Client: The target is a DUF4286 domain-containing protein from the Bacteroidota/Chlorobiota group.

Target sequence: MVLYNVTVGIDIDVEEEWLNWMREHHIPAVMNTGMFIEHKIFKVLSQEEEQSVSYSIQYFAENIDKVVEYLNSYAPPLVEAHRARYKDRHVAFRTLLEEVQ

Starting minibinder: NKKRKRRKFIQVDVYDKKGGSSSPLVMLLFETAKEAADYLKKIGYSKVKIDVDELSDYTEDLAEKLNDAFEDYNYDTGEEIYVEAEYLYVDER

Modelled complex:
Amino acid sequence: MVLYNVTVGIDIDVEEEWLNWMREHHIPAVMNTGMFIEHKIFKVLSQEEEQSVSYSIQYFAENIDKVVEYLNSYAPPLVEAHRARYKDRHVAFRTLLEEVQ
Amino acid sequence: NKKRKRRKFIQVDVYDKKGGSSSPLVMLLFETAKEAADYLKKIGYSKVKIDVDELSDYTEDLAEKLNDAFEDYNYDTGEEIYVEAEYLYVDER
């Protein structure tokens, strides 16, 4: 199993609106690609900045080939939609992880 | 115990310096530098032609080669695109 993790730092004054948009629109759009079998979202408990909060959005794929297809074929317009909506209000960091049995 | 079949991928992150550099425009994965160069050309970056025999095992050299190609593109178009690259290793499947 491969984990595609997106850590998003979001300005606190848009946090509630962003969470609603993530749950209602963006995460479903990512899941509807069929490349991932599960997702989870976690709030990062440490907060280095008073004006921002971080979340870990985790997408689980069966293998790396699903992640390759997602990133190269589906991700660009989805990443752009998020970036355009929250321009200057967020940062994103992406990490690929492989499950160790 | 058999360890696994190890696969190597090239991660290419494309940035727009004019639009800020906090997050890449795209994050892409390829198995070869040729695939990366061909894909970047296909999506509108026609100056990223690199002879794969000239690539090294070091991501710094790969990123340098790609950014040299983007330097000409940026000069011609007025854009400020640059890339970062690294290798990823997957133990299979």

Consultant: All structures and outcomes here are computed predictions, not measurements.

Client: Briefly, what does R7→K in the binder do to binding?

Consultant: It is predicted to impair it. R7, on the binder's first strand, forms a salt bridge with the target's D65. Lysine keeps the charge, but arginine's longer reach and broader hydrogen-bonding group may suit this spot better. The mutant has no reliable bound model in which to check that.

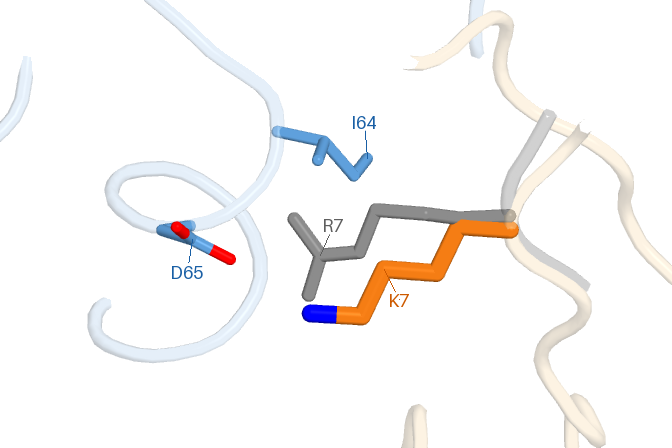
R7→K near target I64 and D65, with the old side chain gray, the new one orange and target residues blue. Only one of the repeated predictions is pictured each time, with dashes for its possible hydrogen bonds; the description keeps to bonds found in a majority of the models.

Client: If L28→Q and V90→K went into the binder, would the complex be more or less stable?

Consultant: Less stable, by prediction. On the second strand, L28 rests against target N72, whereas Q28 contacts target L71 and hydrogen-bonds to its backbone. On the third, K90 keeps valine's contact with target I64, adding V2 and a salt bridge to E98. Some packing appears elsewhere, but binder V26 leaves target P76, and hydrogen bonds to target A92 and N72 disappear. Those losses may outweigh the gains.

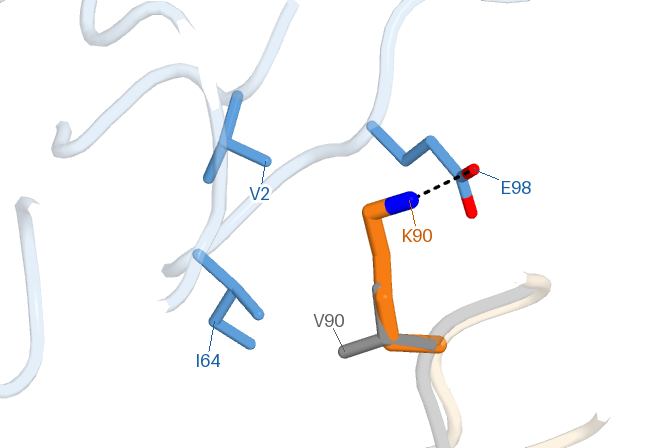
V90→K with target V2, I64 and E98.

Client: Do Y39→R and R93→E cost us anything in binding?

Consultant: No cost; predicted binding holds, and the start remains the running best. Y39, on the binder's helix, hydrogen-bonds to the backbone of target N72. Arginine lies against that residue instead, perhaps an even trade. Binder loop position 93 has no lasting target contact with either charge.

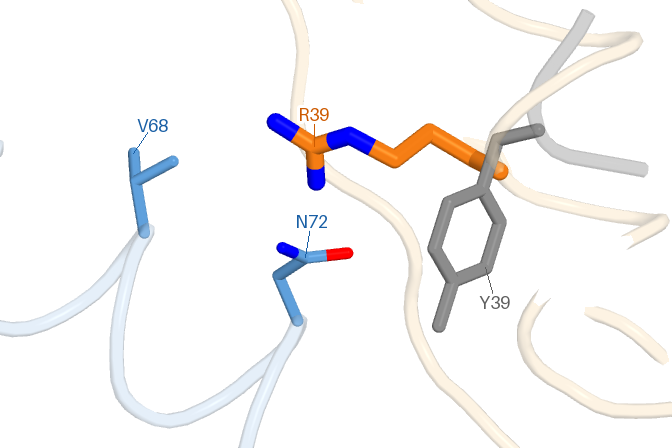
Y39→R with target V68 and N72.

Client: Should I expect G19→E to leave binding intact, or change it?

Consultant: Expect it to change for the better. The loop glycine makes no steady contact, while glutamate just reaches the target's R83 and K87. Both are positively charged, so attraction plausibly helps even without close packing. This mutant becomes the running best.

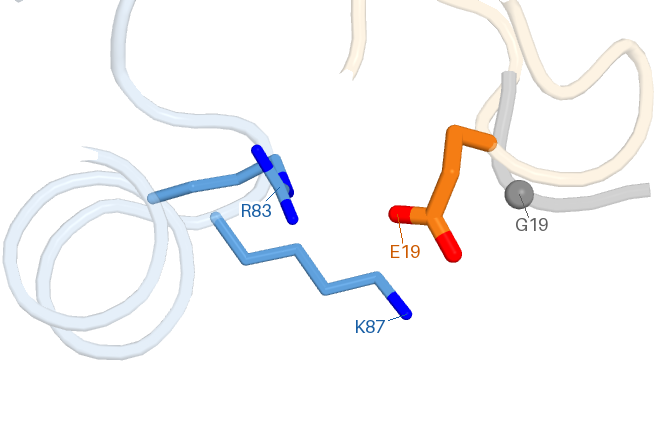
G19→E with target R83 and K87.

Client: Tell me whether L29→R with L88→E affects binding.

Consultant: It seems to: predicted binding weakens sharply. On the binder's second strand, L29 nestles against target V68, L71 and L96, with a backbone hydrogen bond to N72. On the third, L88 grazes target L96. The mutant cannot be placed with confidence, but charges probably suit this hydrophobic patch poorly.

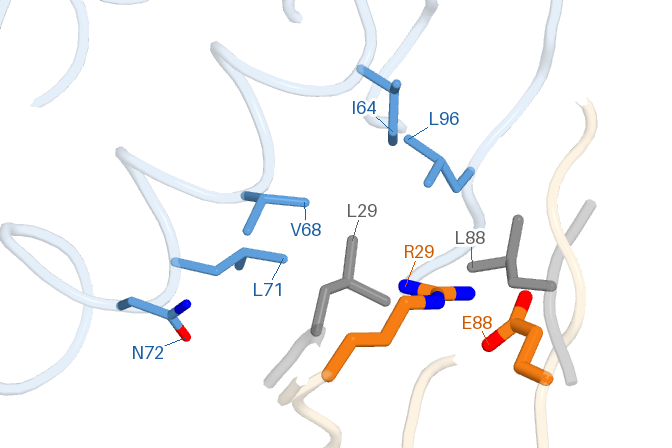
L29→R and L88→E with target I64, V68, L71, N72 and L96.

Client: Briefly, how do S22→V and L29→N affect binding?

Consultant: They impair it in the prediction. Binder loop residue 22, previously without a steady contact, now meets target V91 and F93. N29 keeps target V68 and the backbone bond to N72 but loses L71 and L96, and binder M27, L28 and Y39 also lose packing. A polar asparagine may cover the patch less well than leucine, though the two changes cannot be separated.

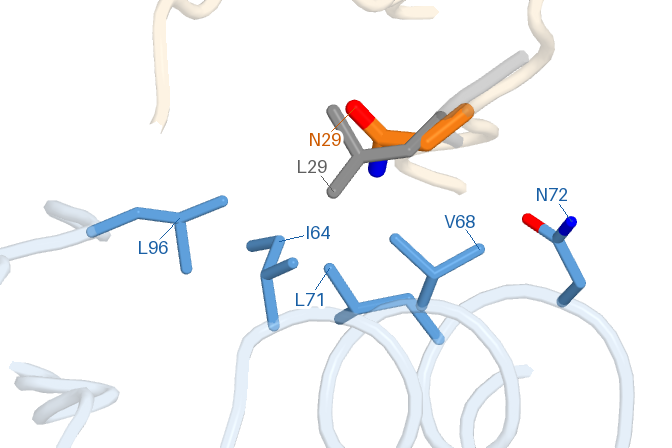
L29→N with target I64, V68, L71, N72 and L96.

Client: With E19→F and L29→Q, would the complex be more or less stable?

Consultant: Much less stable, as computed, with no dependable bound arrangement. Phenylalanine removes the negative charge near target R83 and K87, while glutamine puts a polar amide where leucine meets target V68, L71 and L96. Either could contribute.

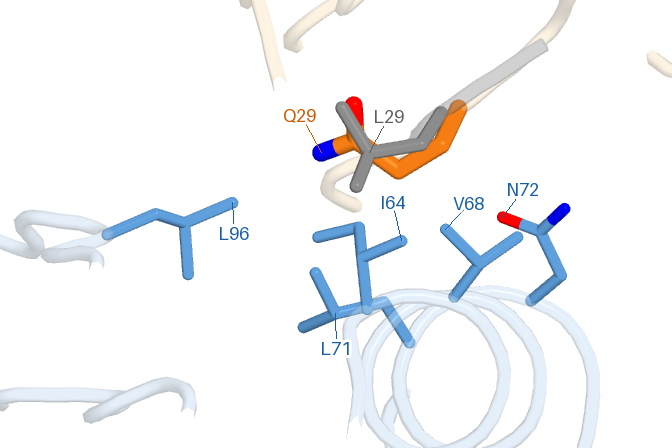
L29→Q with target I64, V68, L71, N72 and L96.

Client: Do E19→D and Y39→F cost us any binding?

Consultant: No, modelled binding stays about level, and the running best is unchanged. D19 turns glutamate's light contact with target R83 into a salt bridge. F39 still lies against target N72 but, lacking tyrosine's hydroxyl, loses the hydrogen bond to its backbone. The effects may cancel, or both may be small.

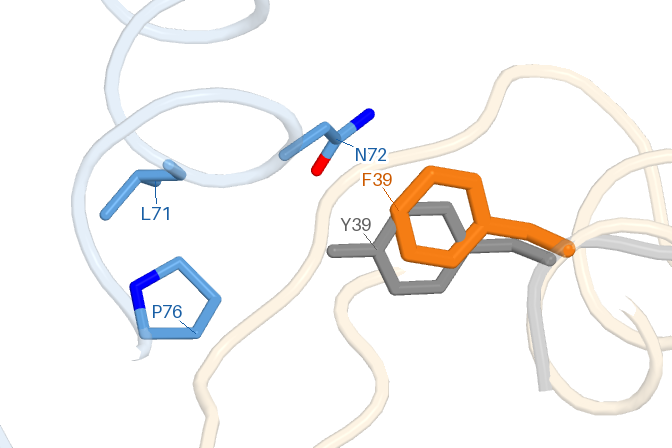
Y39→F with target L71, N72 and P76.

Client: Should I expect L29→F and L88→K to leave binding intact?

Consultant: No, expect it to become far worse. The leucines contact the target's V68, L71 and L96 patch, and their replacements yield no trustworthy bound structure. Phenylalanine is hydrophobic but may be too bulky, or lysine's charge may be unwelcome beside target L96.

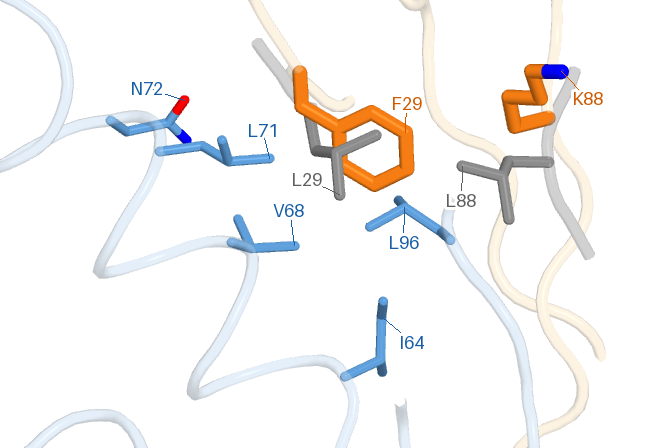
L29→F and L88→K with target I64, V68, L71, N72 and L96.

Client: Tell me whether L88→T with D91→H affects binding.

Consultant: It seems to: computed binding weakens greatly. T88 brushes target L96, as leucine does. Further along the binder's third strand, H91 keeps the backbone hydrogen bond to target E98, adds another hydrogen bond to it and removes a pairing of like charges. That looks favorable, so the contacts do not explain the drop.

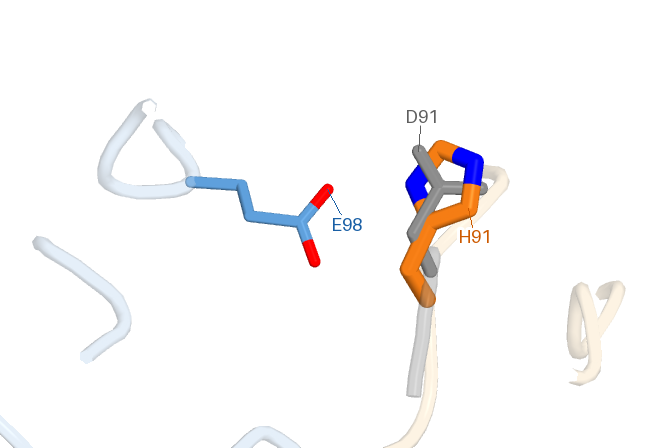
D91→H with target E98.

Client: Briefly, what about E19→D with V26→Y?

Consultant: No appreciable effect is predicted, so neither is kept. D19 again replaces a light contact with a salt bridge to target R83. On the binder's second strand, tyrosine sits against target P76 just as valine does. The pair preserves charge and packing, which may be why little shifts.

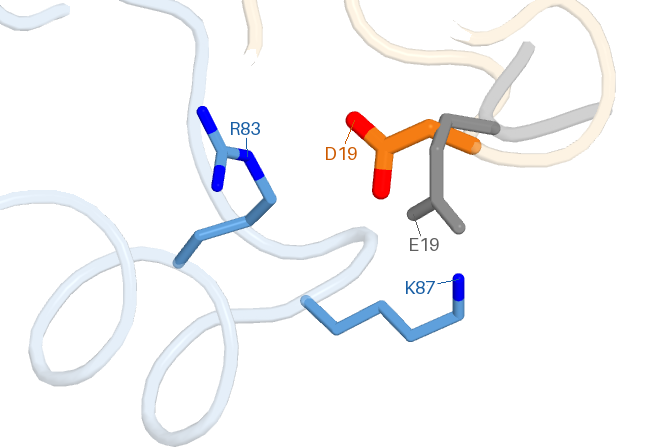
E19→D with target R83 and K87.

Client: If V26→Y and Y39→W went in, would the complex be more or less stable?

Consultant: More stable, the prediction says. Y26 retains valine's contact with target P76. W39 keeps both the packing and the hydrogen bond at target N72 and also reaches P76, although binder L28 loosens from N72. Aromatic rings often stack well on proline, which may explain the pair's advantage. Both join E19 in the running best.

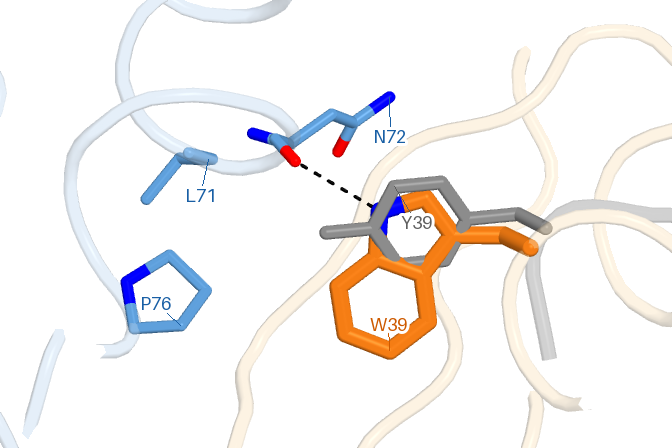
Y39→W with target L71, N72 and P76.

Client: Does L88→Y cost us anything?

Consultant: Yes, a great deal of predicted binding. In the running best, L88 now sits against target L96, and tyrosine does too. Elsewhere, binder S23 loses its hydrogen bond to target A92 and binder L25 leaves target R83, while binder S22 and F30 gain packing. The larger ring may nudge the binder into a poorer fit.

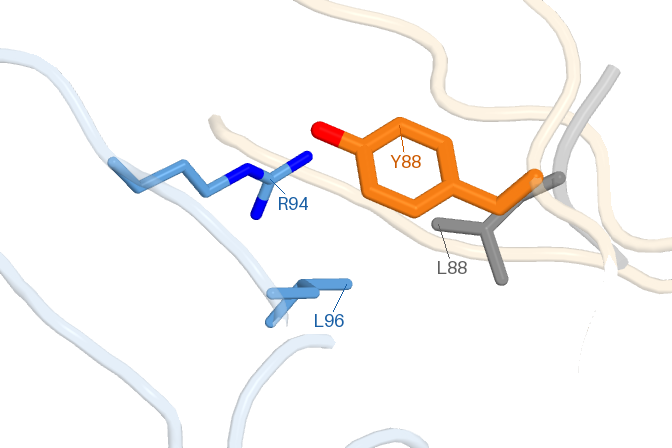
L88→Y with target R94 and L96.

Client: Should I expect P24→D and D91→E to leave binding intact, or change it?

Consultant: Expect a change for the worse. The loop proline skims target A92 and R94, whereas D24 makes a backbone hydrogen bond to R94. E91 keeps the backbone bond to target E98 without the close like charge, and binder M27 gains contact with target L71. These contacts do not account for the loss, though giving up proline's rigidity might.

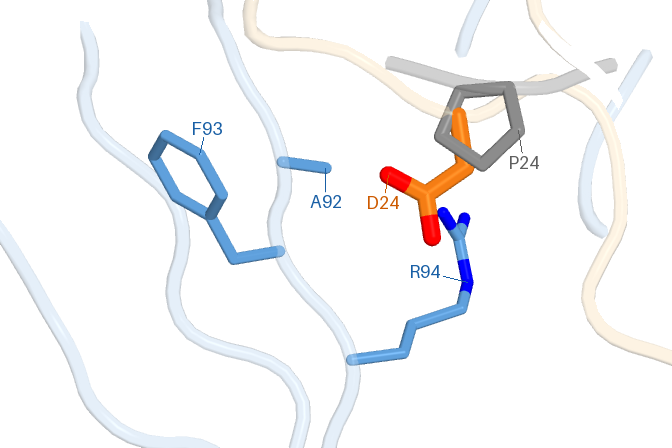
P24→D with target A92, F93 and R94.

Client: Tell me whether S22→L with L28→Q affects binding.

Consultant: It appears to: modelled binding is much weaker. Binder position 22 trades faint contacts with target V91 and A92 for faint ones with A92 and F93. Q28 presses closer than leucine to target L71 and N72, but binder L29 and W39 lose their hydrogen bonds to N72. Binder F9 also leaves target V68, while L29 gains target I64. Both mutants carrying Q28 lose L29's backbone bond, suggesting that glutamine disturbs its neighbor.

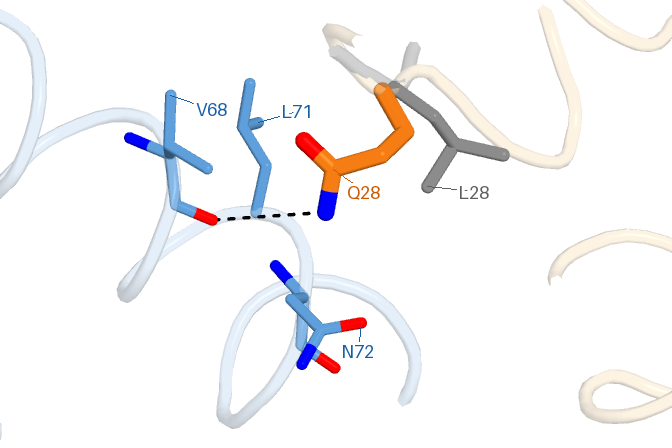
L28→Q with target V68, L71 and N72.

Client: Briefly, S22→G with F30→S, and binding?

Consultant: They are predicted to improve it. Serine 22 lightly touches target V91 and A92, and glycine only A92. On the second strand, S30 gives up phenylalanine's marginal contact with target N72. Binder S23 swaps its hydrogen bond to target A92 for packing, and binder L28 regains N72, while binder W39 loses its hydrogen bond and its contact with target P76. The contacts offer no clear explanation, though smaller residues may let the binder settle better. Both changes enter the running best.

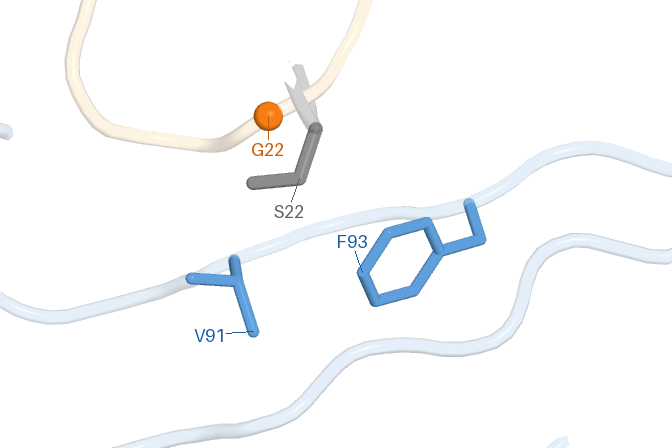
S22→G with target V91 and F93.

Client: If R7→K and G22→E went in, would the complex be more or less stable?

Consultant: Less stable, as modelled. K7 preserves the salt bridge to target D65, and E22 lies against target F93 where glycine only grazes A92. Binder S23 recovers its hydrogen bond to A92, and binder I43 reaches target P76. The contacts leave the decline unexplained, but R7→K is also unfavorable alone, so it may contribute here.

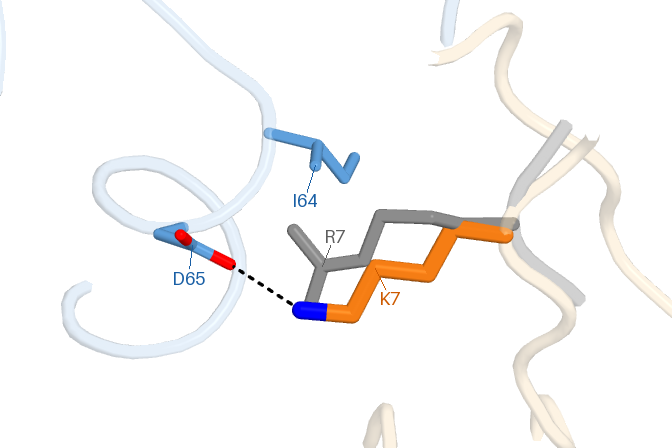
R7→K with target I64 and D65.

Client: Which design is best overall?

Consultant: The one carrying G19→E, S22→G, V26→Y, F30→S and Y39→W. It is predicted to bind far better than the start, with a confidently modelled interface.

Final sequence: NKKRKRRKFIQVDVYDKKEGSGSPLYMLLSETAKEAADWLKKIGYSKVKIDVDELSDYTEDLAEKLNDAFEDYNYDTGEEIYVEAEYLYVDER

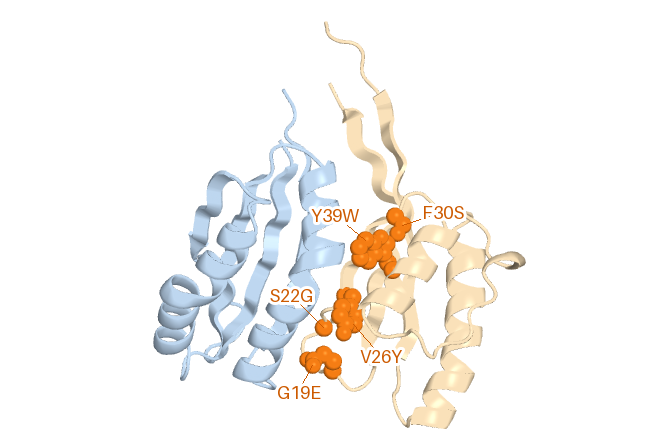
The final complex, with the target pale blue, the binder pale orange and side chains that differ from the start as orange spheres.

Client: What does this target want from a binder?

Consultant: The predictions favor hydrophobic cover for the target's helical I64, V68 and L71, supplied by binder F9, L29 and V90. Next to that, they favor aromatic Y26 and W39 as a pair, against target P76 and N72. Backbone hydrogen bonds link binder L29 to target N72, binder S21 to target A92, and binder D91 to target E98. For charges, they prefer arginine at binder position 7, facing target D65, and an acidic residue at 19, near target R83. Small residues at binder positions 22 and 30 are favored together.

They argue against replacing binder L29 or L88: every mutant that does so fares worse, although only L88→Y is seen alone. They also disfavor lysine at 7 and, on the evidence of paired changes, glutamine at 28 and replacements for P24 or D91. An extra hydrogen bond or salt bridge does not reliably improve predicted binding, so avoid trading existing packing and backbone bonds to get one.